# Side-chain changes in a minibinder against a bacterial CBS-domain protein

The target was a putative bacterial signal transduction protein with CBS domains, possibly represented here by only part of its sequence. Its site consisted largely of loops, with neighbouring strand and helix residues, and mixed nonpolar and charged side chains.

Target sequence: MTQVRDLMTPMPQTIGFDISVEKALEIMKECACHHLPVLDGGKLVGVLSDRDLSMARHDSNDVKAEHLVKDLMSDAPIVIEPSAEINTAIRTMLDNKINSLIVRVEGNQPWGILTSTDLLRHIVEKT

Starting binder, 71 residues: SPPNEETLEEIHKELYEFYLLIKESRKLKGKSDEAILKYFRKRKHIYKEYLKKYGLDPVEEMKRAIKKYGQ

Here is the predicted structure of the unmutated complex.
């Protein structure tokens, strides 16, 4: 059975909760990623998505560009074990209406991230 | 600022776990340790900043962890 660890991105790019929104946009563009785990002193405190950043840019004439990641992030990241089956990950995303899961947080460190795109890529590759 | 031996051993164990996660990933499976270290070098991850606070080079410490636990 395909497990979360088989499809996830290990050692995902992370960002500090004190980082500016403008810097967060740069990082997402550089890594071509749409979700970043957010850390406070190594502790997982949230997830920032490109949708969160898009909404911030539309809300201000530059005010949000000077605001911090903690102002826009989702502060209840959902964590899943790397050994979980993919169907469990899919149900979790659907039930919570989210597009990413943080994989295993021992010591509050994100070890991986699994996204809806990873799941779609898996489906295409199996056909 | 250098970590004590117990803390350093915990750091090396954590780095070896990161190494294994990268090694088993779709992108890096079957690739050399050089490719894995290159991937790790490119990651902007707060754990690397934590190690730098101790005066440690994250990539060099991962190399040491691989040598210690990978044989």
């Amino acid at each position: 059975m395909t497990q979360v660890r088989d499809l996830m991105t290990p050692m995902p790019q992370t960002i500090g909760f004190d980082i500016s929104v403008e810097k967060a946009l740069e990082i997402m563009k550089e890594c071509a990623c749409h979700h970043l785990p957010v850390l406070d002193g190594g502790k997982l405190v949230g997830v920032l998505s490109d949708r969160d950043l898009s909404m911030a840019r539309h809300d201000s004439n530059d005010v949000k560009a000077e605001h911090l990641v903690k102002d826009l992030m989702s502060d209840a990241p959902i964590v899943i074990e790397p050994s979980a089956e993919i169907n469990t990950a899919i149900r979790t995303m659907l039930d919570n209406k989210i597009n990413s899961l943080i994989v295993r947080v021992e010591g509050n460190q994100p070890w991986g991230i699994l996204t809806s795109t990873d799941l779609l890529r898996h489906i295409v590759e199996k056909t | 600022s250098p970590p004590n031996e117990e803390t350093l051993e915990e750091i090396h164990k954590e780095l070896y776990e990161f190494y294994l996660l990268i090694k088993e990933s779709r992108k890096l499976k079957g690739k050399s340790d050089e490719a894995i270290l290159k991937y790790f070098r490119k990651r902007k991850h707060i754990y690397k900043e934590y190690l730098k606070k101790y005066g440690l080079d994250p990539v060099e410490e991962m190399k040491r962890a691989i040598k210690k636990y990978g044989q």

All structures and effects below came from structure prediction rather than measurement, and real binding may differ. Each mutant was made from, and compared with, the best binder so far, called the baseline.

## The two binder helices and their connecting loop

Changing phenylalanine 18 to tryptophan and isoleucine 22 to lysine was predicted to be harmful. In the first helix, binder Phe18 had rested against target Met11 and Trp111, and binder Ile22 against target Pro10 and Met11. The mutant could not be placed reliably. Extra bulk, a charge on this nonpolar patch, or both may have been responsible.

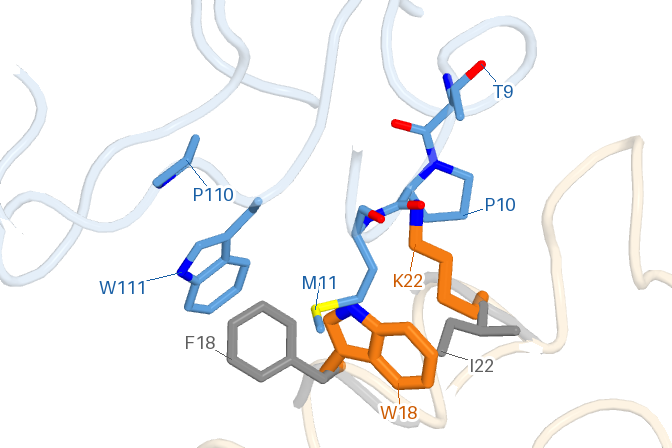
Phenylalanine 18 to tryptophan and isoleucine 22 to lysine, overlaid on the baseline pose near target Pro10, Met11 and Trp111, with old side chains gray, new ones orange and target residues blue. The close-ups each come from a single predicted structure, whose polar contacts are dashed; the discussion ignores those that don't recur across predictions.

Leucine 21 to arginine was predicted to be harmful. This first-helix leucine had touched target Met8 and Trp111, and no dependable pose emerged without it. Repulsion from nearby target Arg5 was one plausible cause.

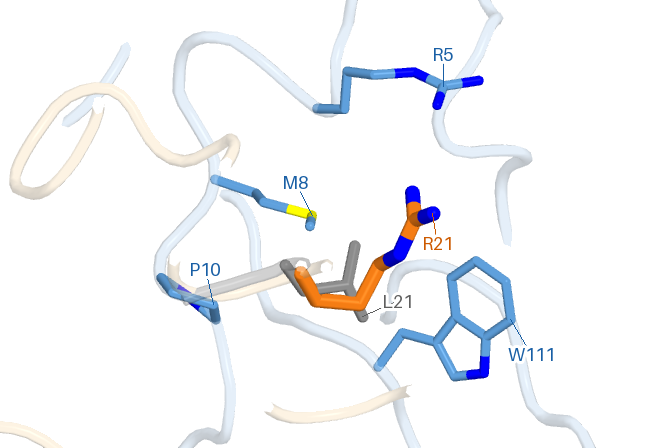
Leucine 21 to arginine, with target Arg5, Met8 and Trp111.

In the second helix, lysine 44 to tryptophan with histidine 45 to proline was predicted to be harmless, though no improvement. Binder Lys44 had made backbone hydrogen bonds to target Gln13 and Thr14, while binder His45 had touched target Met11 and bonded to the backbone of target Pro110. The mutant's placement was uncertain, leaving this tolerance unexplained, and the baseline stayed.

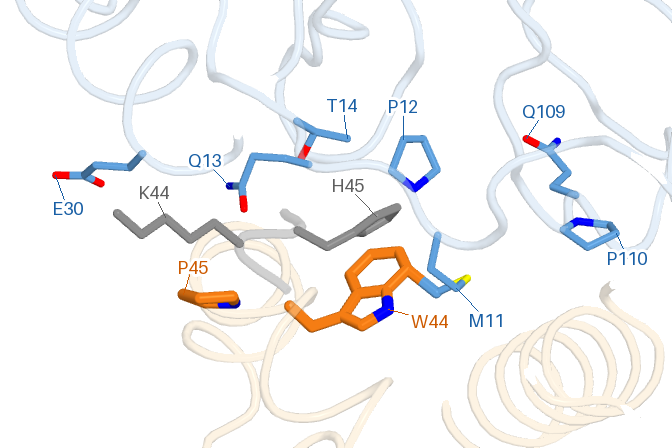
Lysine 44 to tryptophan and histidine 45 to proline, with target Met11, Gln13, Thr14 and Pro110.

Isoleucine 46 to serine was predicted to be neutral and was not kept. This second-helix position exchanged packing against target Leu39 and Gly42 for a hydrogen bond to target Gln109, which may have offset the loss.

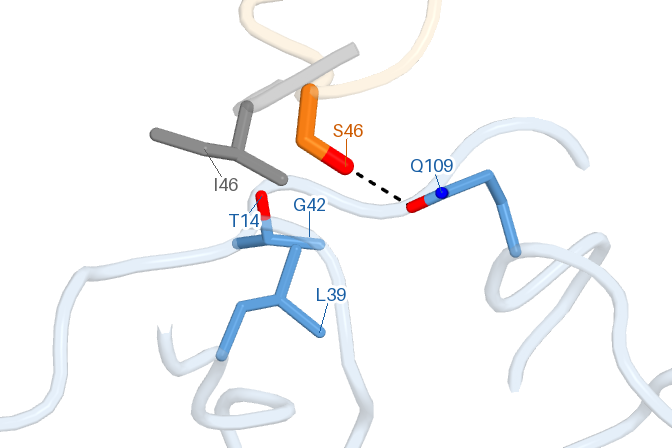
Isoleucine 46 to serine, with target Leu39, Gly42 and Gln109.

A harmful effect was predicted for arginine 26 to glutamate. From the binder's loop, the arginine had contacted target Leu7 and formed a salt bridge with target Glu125, despite lying near target Arg121. The mutant had no trustworthy pose; reversing the charge may have turned that bridge into a repulsion.

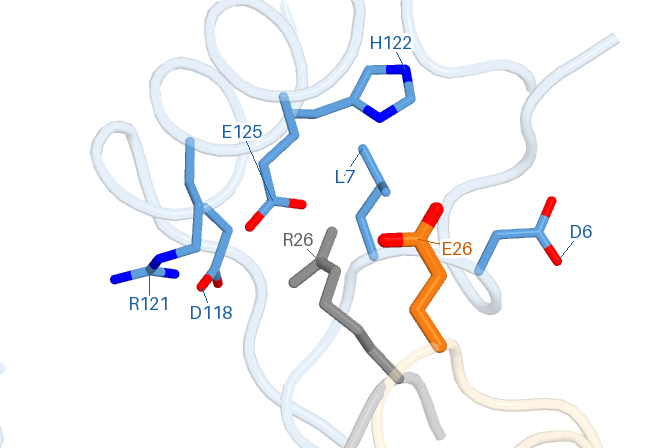
Arginine 26 to glutamate, with target Leu7, Arg121 and Glu125.

Together, glutamate 17 to lysine and histidine 45 to threonine were predicted to be harmful. Binder Glu17, in the first helix, had lain against target Trp111 and near the similarly charged target Glu106. Lysine could have eased that repulsion, but the histidine that met target Met11 and Pro110 was also removed. No reliable pose resulted, and neither change could be singled out.

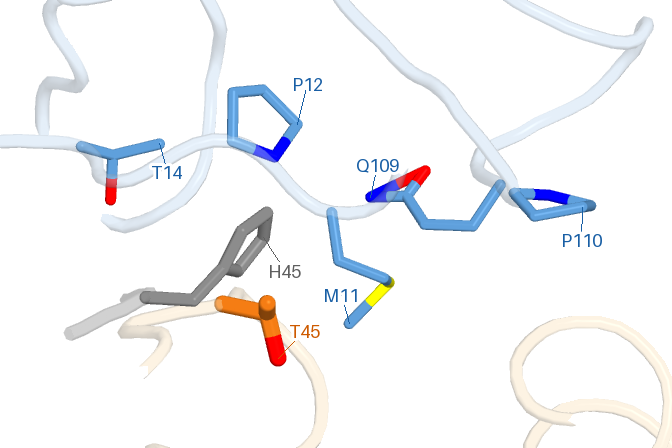
Histidine 45 to threonine, with target Met11 and Pro110.

The mutant combining leucine 21 to valine and tyrosine 39 to phenylalanine was predicted to be harmless, without displacing the baseline. Valine kept contact with target Trp111 and touched target Arg5 instead of Met8. In the second helix, phenylalanine lacked the hydroxyl for tyrosine's hydrogen bond to the target Pro10 backbone, and its packing moved to target Met11. New hydrogen bonds from binder Glu14 and Tyr47 to target Gln109 and Trp111, respectively, may have compensated.

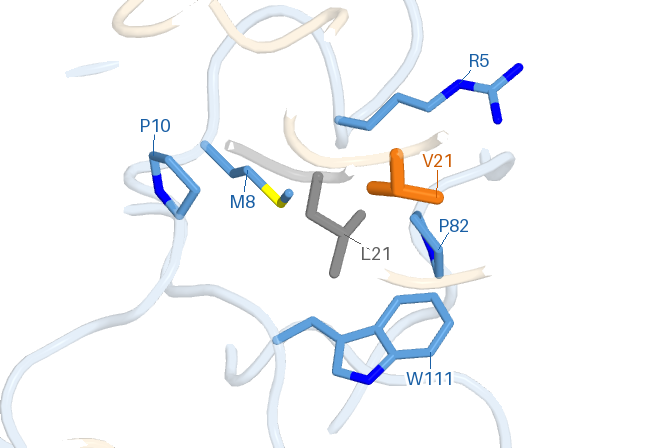
Leucine 21 to valine, with target Arg5, Met8 and Trp111.

Arginine 26 to aspartate, paired with isoleucine 46 to leucine, was predicted to be harmful. The original residues had supplied the salt bridge to target Glu125 and packing against target Leu39 and Gly42; their replacements could not be positioned with confidence. The result echoed the earlier acid at binder position 26, although the leucine may have contributed.

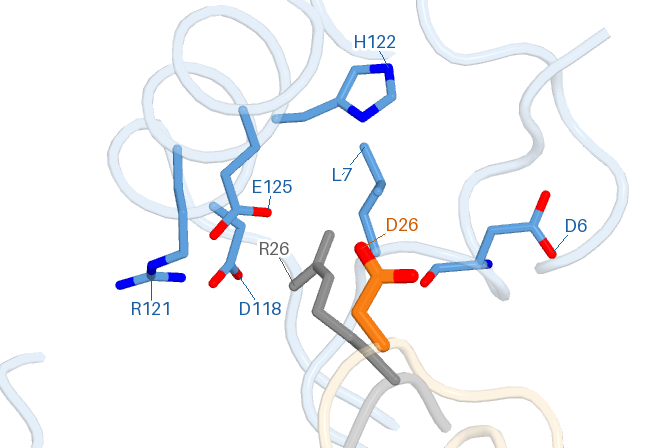
Arginine 26 to aspartate, with target Leu7, Arg121 and Glu125.

## The surface around target Met11 and Trp111

Phenylalanine 18 to leucine with lysine 44 to alanine was predicted to be very helpful, and this mutant became the baseline. Leucine preserved the contacts with target Met11 and Trp111, whereas alanine made no lasting contact in place of the bonds to target Gln13 and Thr14. Binder Leu21 reached target Arg5, binder Tyr47 hydrogen-bonded to target Trp111, and binder His45 left target Met11. Smaller side chains may have let the helices settle better, but the credit could not be divided.

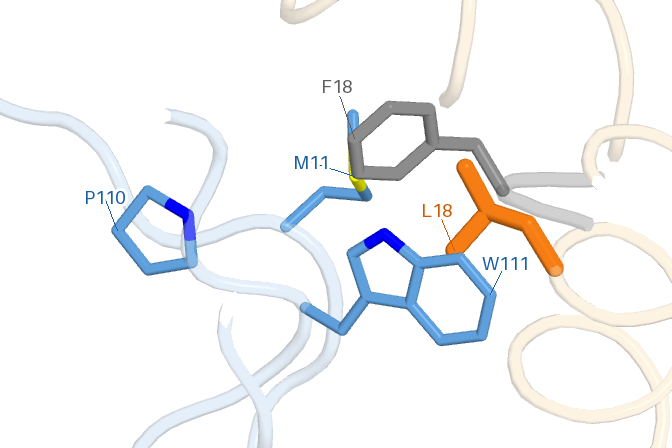
Phenylalanine 18 to leucine, with target Met11, Pro110 and Trp111.

Arginine 43 to proline was predicted to be strongly harmful. Proline still touched target Met11 but lost arginine's hydrogen bond to that residue's backbone, and binder Ile46 parted from target Asn108. Lacking an amide hydrogen, proline may also have disturbed the second helix.

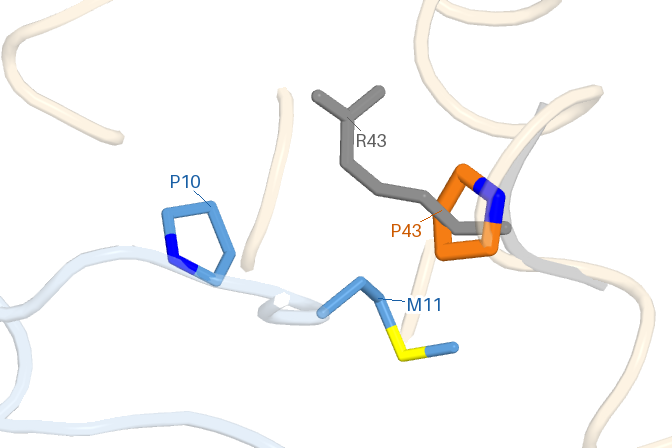
Arginine 43 to proline, with target Pro10 and Met11.

The prediction for leucine 21 to phenylalanine was helpful, and the change was carried forward. Leucine had touched target Arg5, Met8, Pro82 and Trp111. The ring gave up target Arg5, kept the others and extended to target Pro10, Val103, Arg104 and Gly112, suggesting that it filled the space more fully. Binder Glu24 also gained a salt bridge to target Arg5, although binder Arg43 lost its hydrogen bond.

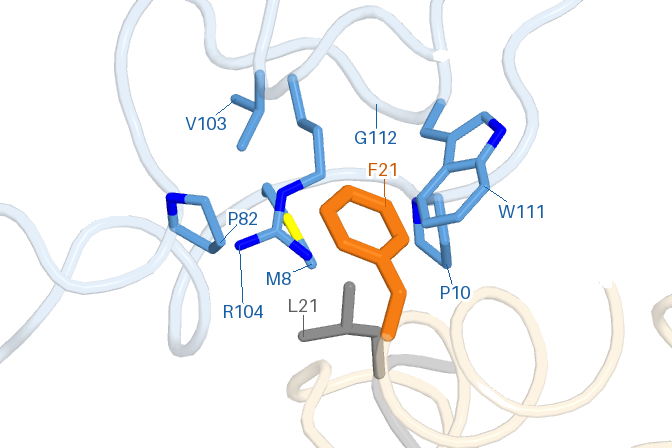
Leucine 21 to phenylalanine, with target Met8, Pro10, Pro82, Val103 and Trp111.

Glutamate 17 to tryptophan together with tyrosine 39 to phenylalanine was predicted to be very harmful. Unlike the glutamate, which had leaned on target Trp111, tryptophan found no stable partner. Phenylalanine retained target Met11 but lost both packing and hydrogen bonding with target Pro10. Its earlier tolerance cast suspicion on the tryptophan, though that had been in a different background.

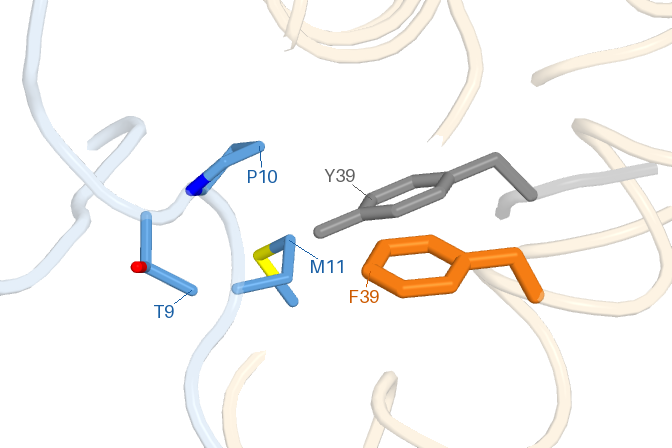
Tyrosine 39 to phenylalanine, with target Thr9, Pro10 and Met11.

## The surface around target Arg5 and Pro10

Phenylalanine 21 to glutamate was predicted to be strongly harmful. Glutamate formed a salt bridge with target Arg5 but retained only target Met8 and Trp111 from the ring's contacts. Binder Glu24 lost its own bridge to that arginine, so the mutant apparently surrendered packing merely to exchange one ion pair for another.

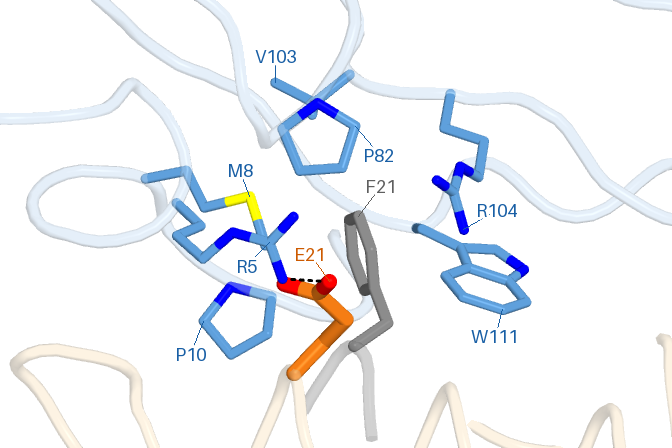
Phenylalanine 21 to glutamate, with target Arg5, Met8, Pro82 and Trp111.

Phenylalanine 21 to aspartate was predicted to be helpful and gave a new baseline. Much of the ring's packing again disappeared, as did the salt bridges of binder Glu24 and Arg26. However, aspartate touched target Met8, paired with target Arg5 and hydrogen-bonded to target Trp111, while binder Glu17 gained a bridge to the same arginine. The shorter side chain may have positioned its carboxylate to serve both polar partners, which glutamate had not done.

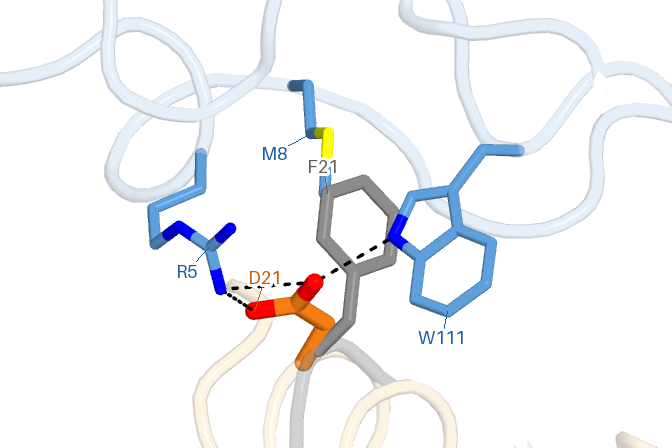
Phenylalanine 21 to aspartate, with the old binder overlaid on the new pose beside target Arg5, Met8 and Trp111.

Changing leucine 18 to phenylalanine and aspartate 21 to leucine was predicted to be very harmful. The pose shifted: phenylalanine touched target Gln109 as well as Met11 and Trp111, while leucine met only target Trp111. The aspartate's polar bonds vanished, along with the bridges from binder Glu17 to target Arg5 and Arg104. Since only binder Ala44 distinguished this mutant from the start, that alanine alone could not sustain the accumulated gains.

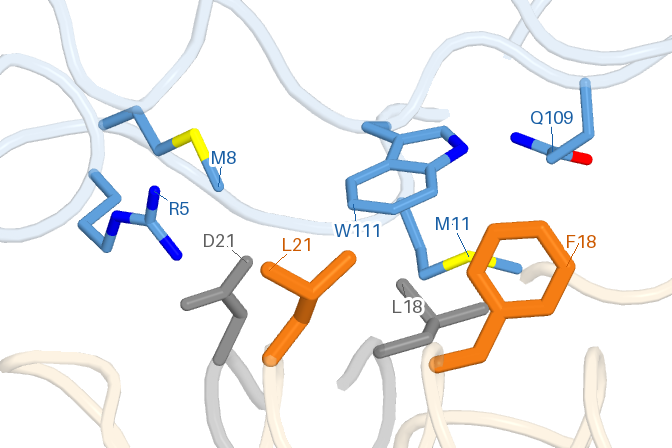
Leucine 18 to phenylalanine and aspartate 21 to leucine, with target Arg5, Met8, Met11 and Trp111.

For serine 25 to isoleucine, the predicted effect was severely harmful. This small loop residue had sat against target Pro10, and the mutant could not be confidently placed. A bulky, branched side chain may have crowded the proline or strained the binder's loop.

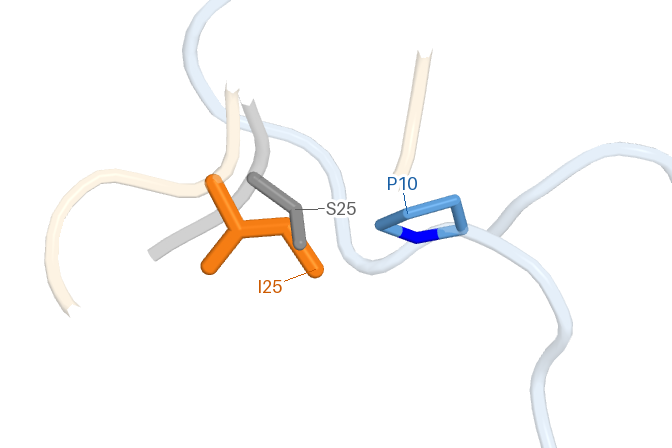
Serine 25 to isoleucine, with target Pro10.

Glutamate 17 to leucine was predicted to be very harmful. Contact with target Trp111 survived, but the salt bridges to target Arg5 and Arg104 did not. A restored bridge between binder Arg26 and target Glu125 was apparently too little compensation.

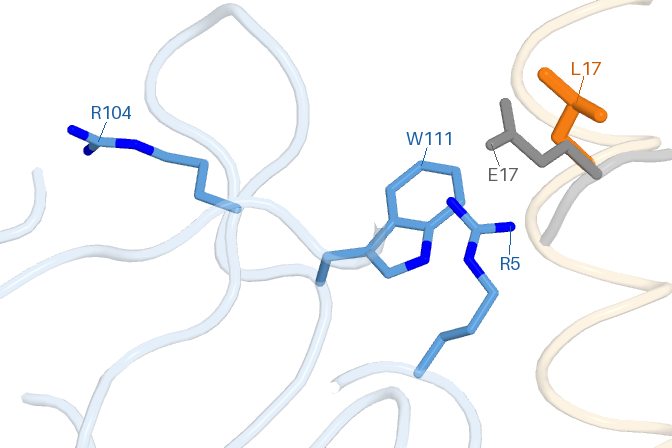
Glutamate 17 to leucine, with target Arg5, Arg104 and Trp111.

Glutamate 17 to phenylalanine also had a strongly harmful predicted effect. The ring lay against target Trp111 but could not replace the salt bridges to target Arg5 and Arg104. With aliphatic and aromatic replacements both faring poorly, the negative charge was probably what mattered.

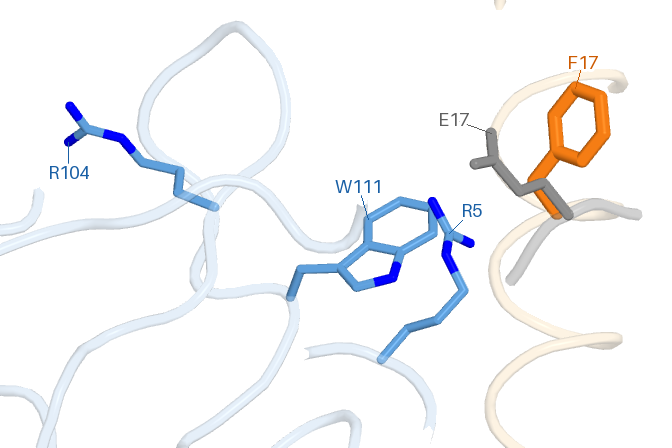
Glutamate 17 to phenylalanine, with target Arg5, Arg104 and Trp111.

## The interface as a whole

The best design carried phenylalanine 18 to leucine, leucine 21 to aspartate and lysine 44 to alanine. It was predicted to be far better than the start, with a confidently modelled interface.

Final sequence: SPPNEETLEEIHKELYELYLDIKESRKLKGKSDEAILKYFRKRAHIYKEYLKKYGLDPVEEMKRAIKKYGQ

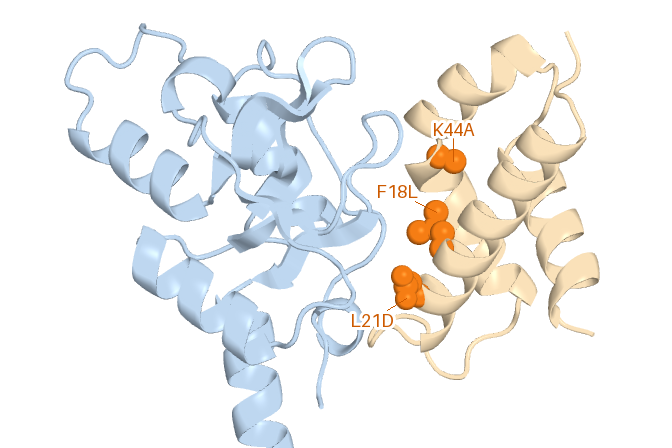
The final complex, with the target pale blue, the binder pale orange and side chains that differ from the start as orange spheres.

The predictions favored acidic side chains beside a compact nonpolar patch. On the binder's first helix, Glu17 bridged target Arg5 and Arg104, and binder Asp21 linked target Arg5 and Trp111. Phenylalanine offered a lesser alternative at binder position 21, apparently through broad packing. Binder Leu18, Ile22, Ser25, Phe40 and Tyr47 covered target Pro10 and Met11, while binder Tyr39 and Arg43 hydrogen-bonded to that stretch of backbone. Leucine at binder position 18 was favored alongside alanine at 44, and position 46 tolerated serine.

The predictions disfavored nonpolar replacements at binder position 17, arginine or glutamate at 21, isoleucine at 25, an acid at 26 and proline at 43, as well as tryptophan at 18 combined with lysine at 22. Near target Arg5 and Trp111, they favored negative charge on a side chain of suitable length: glutamate at binder position 17, but aspartate at 21.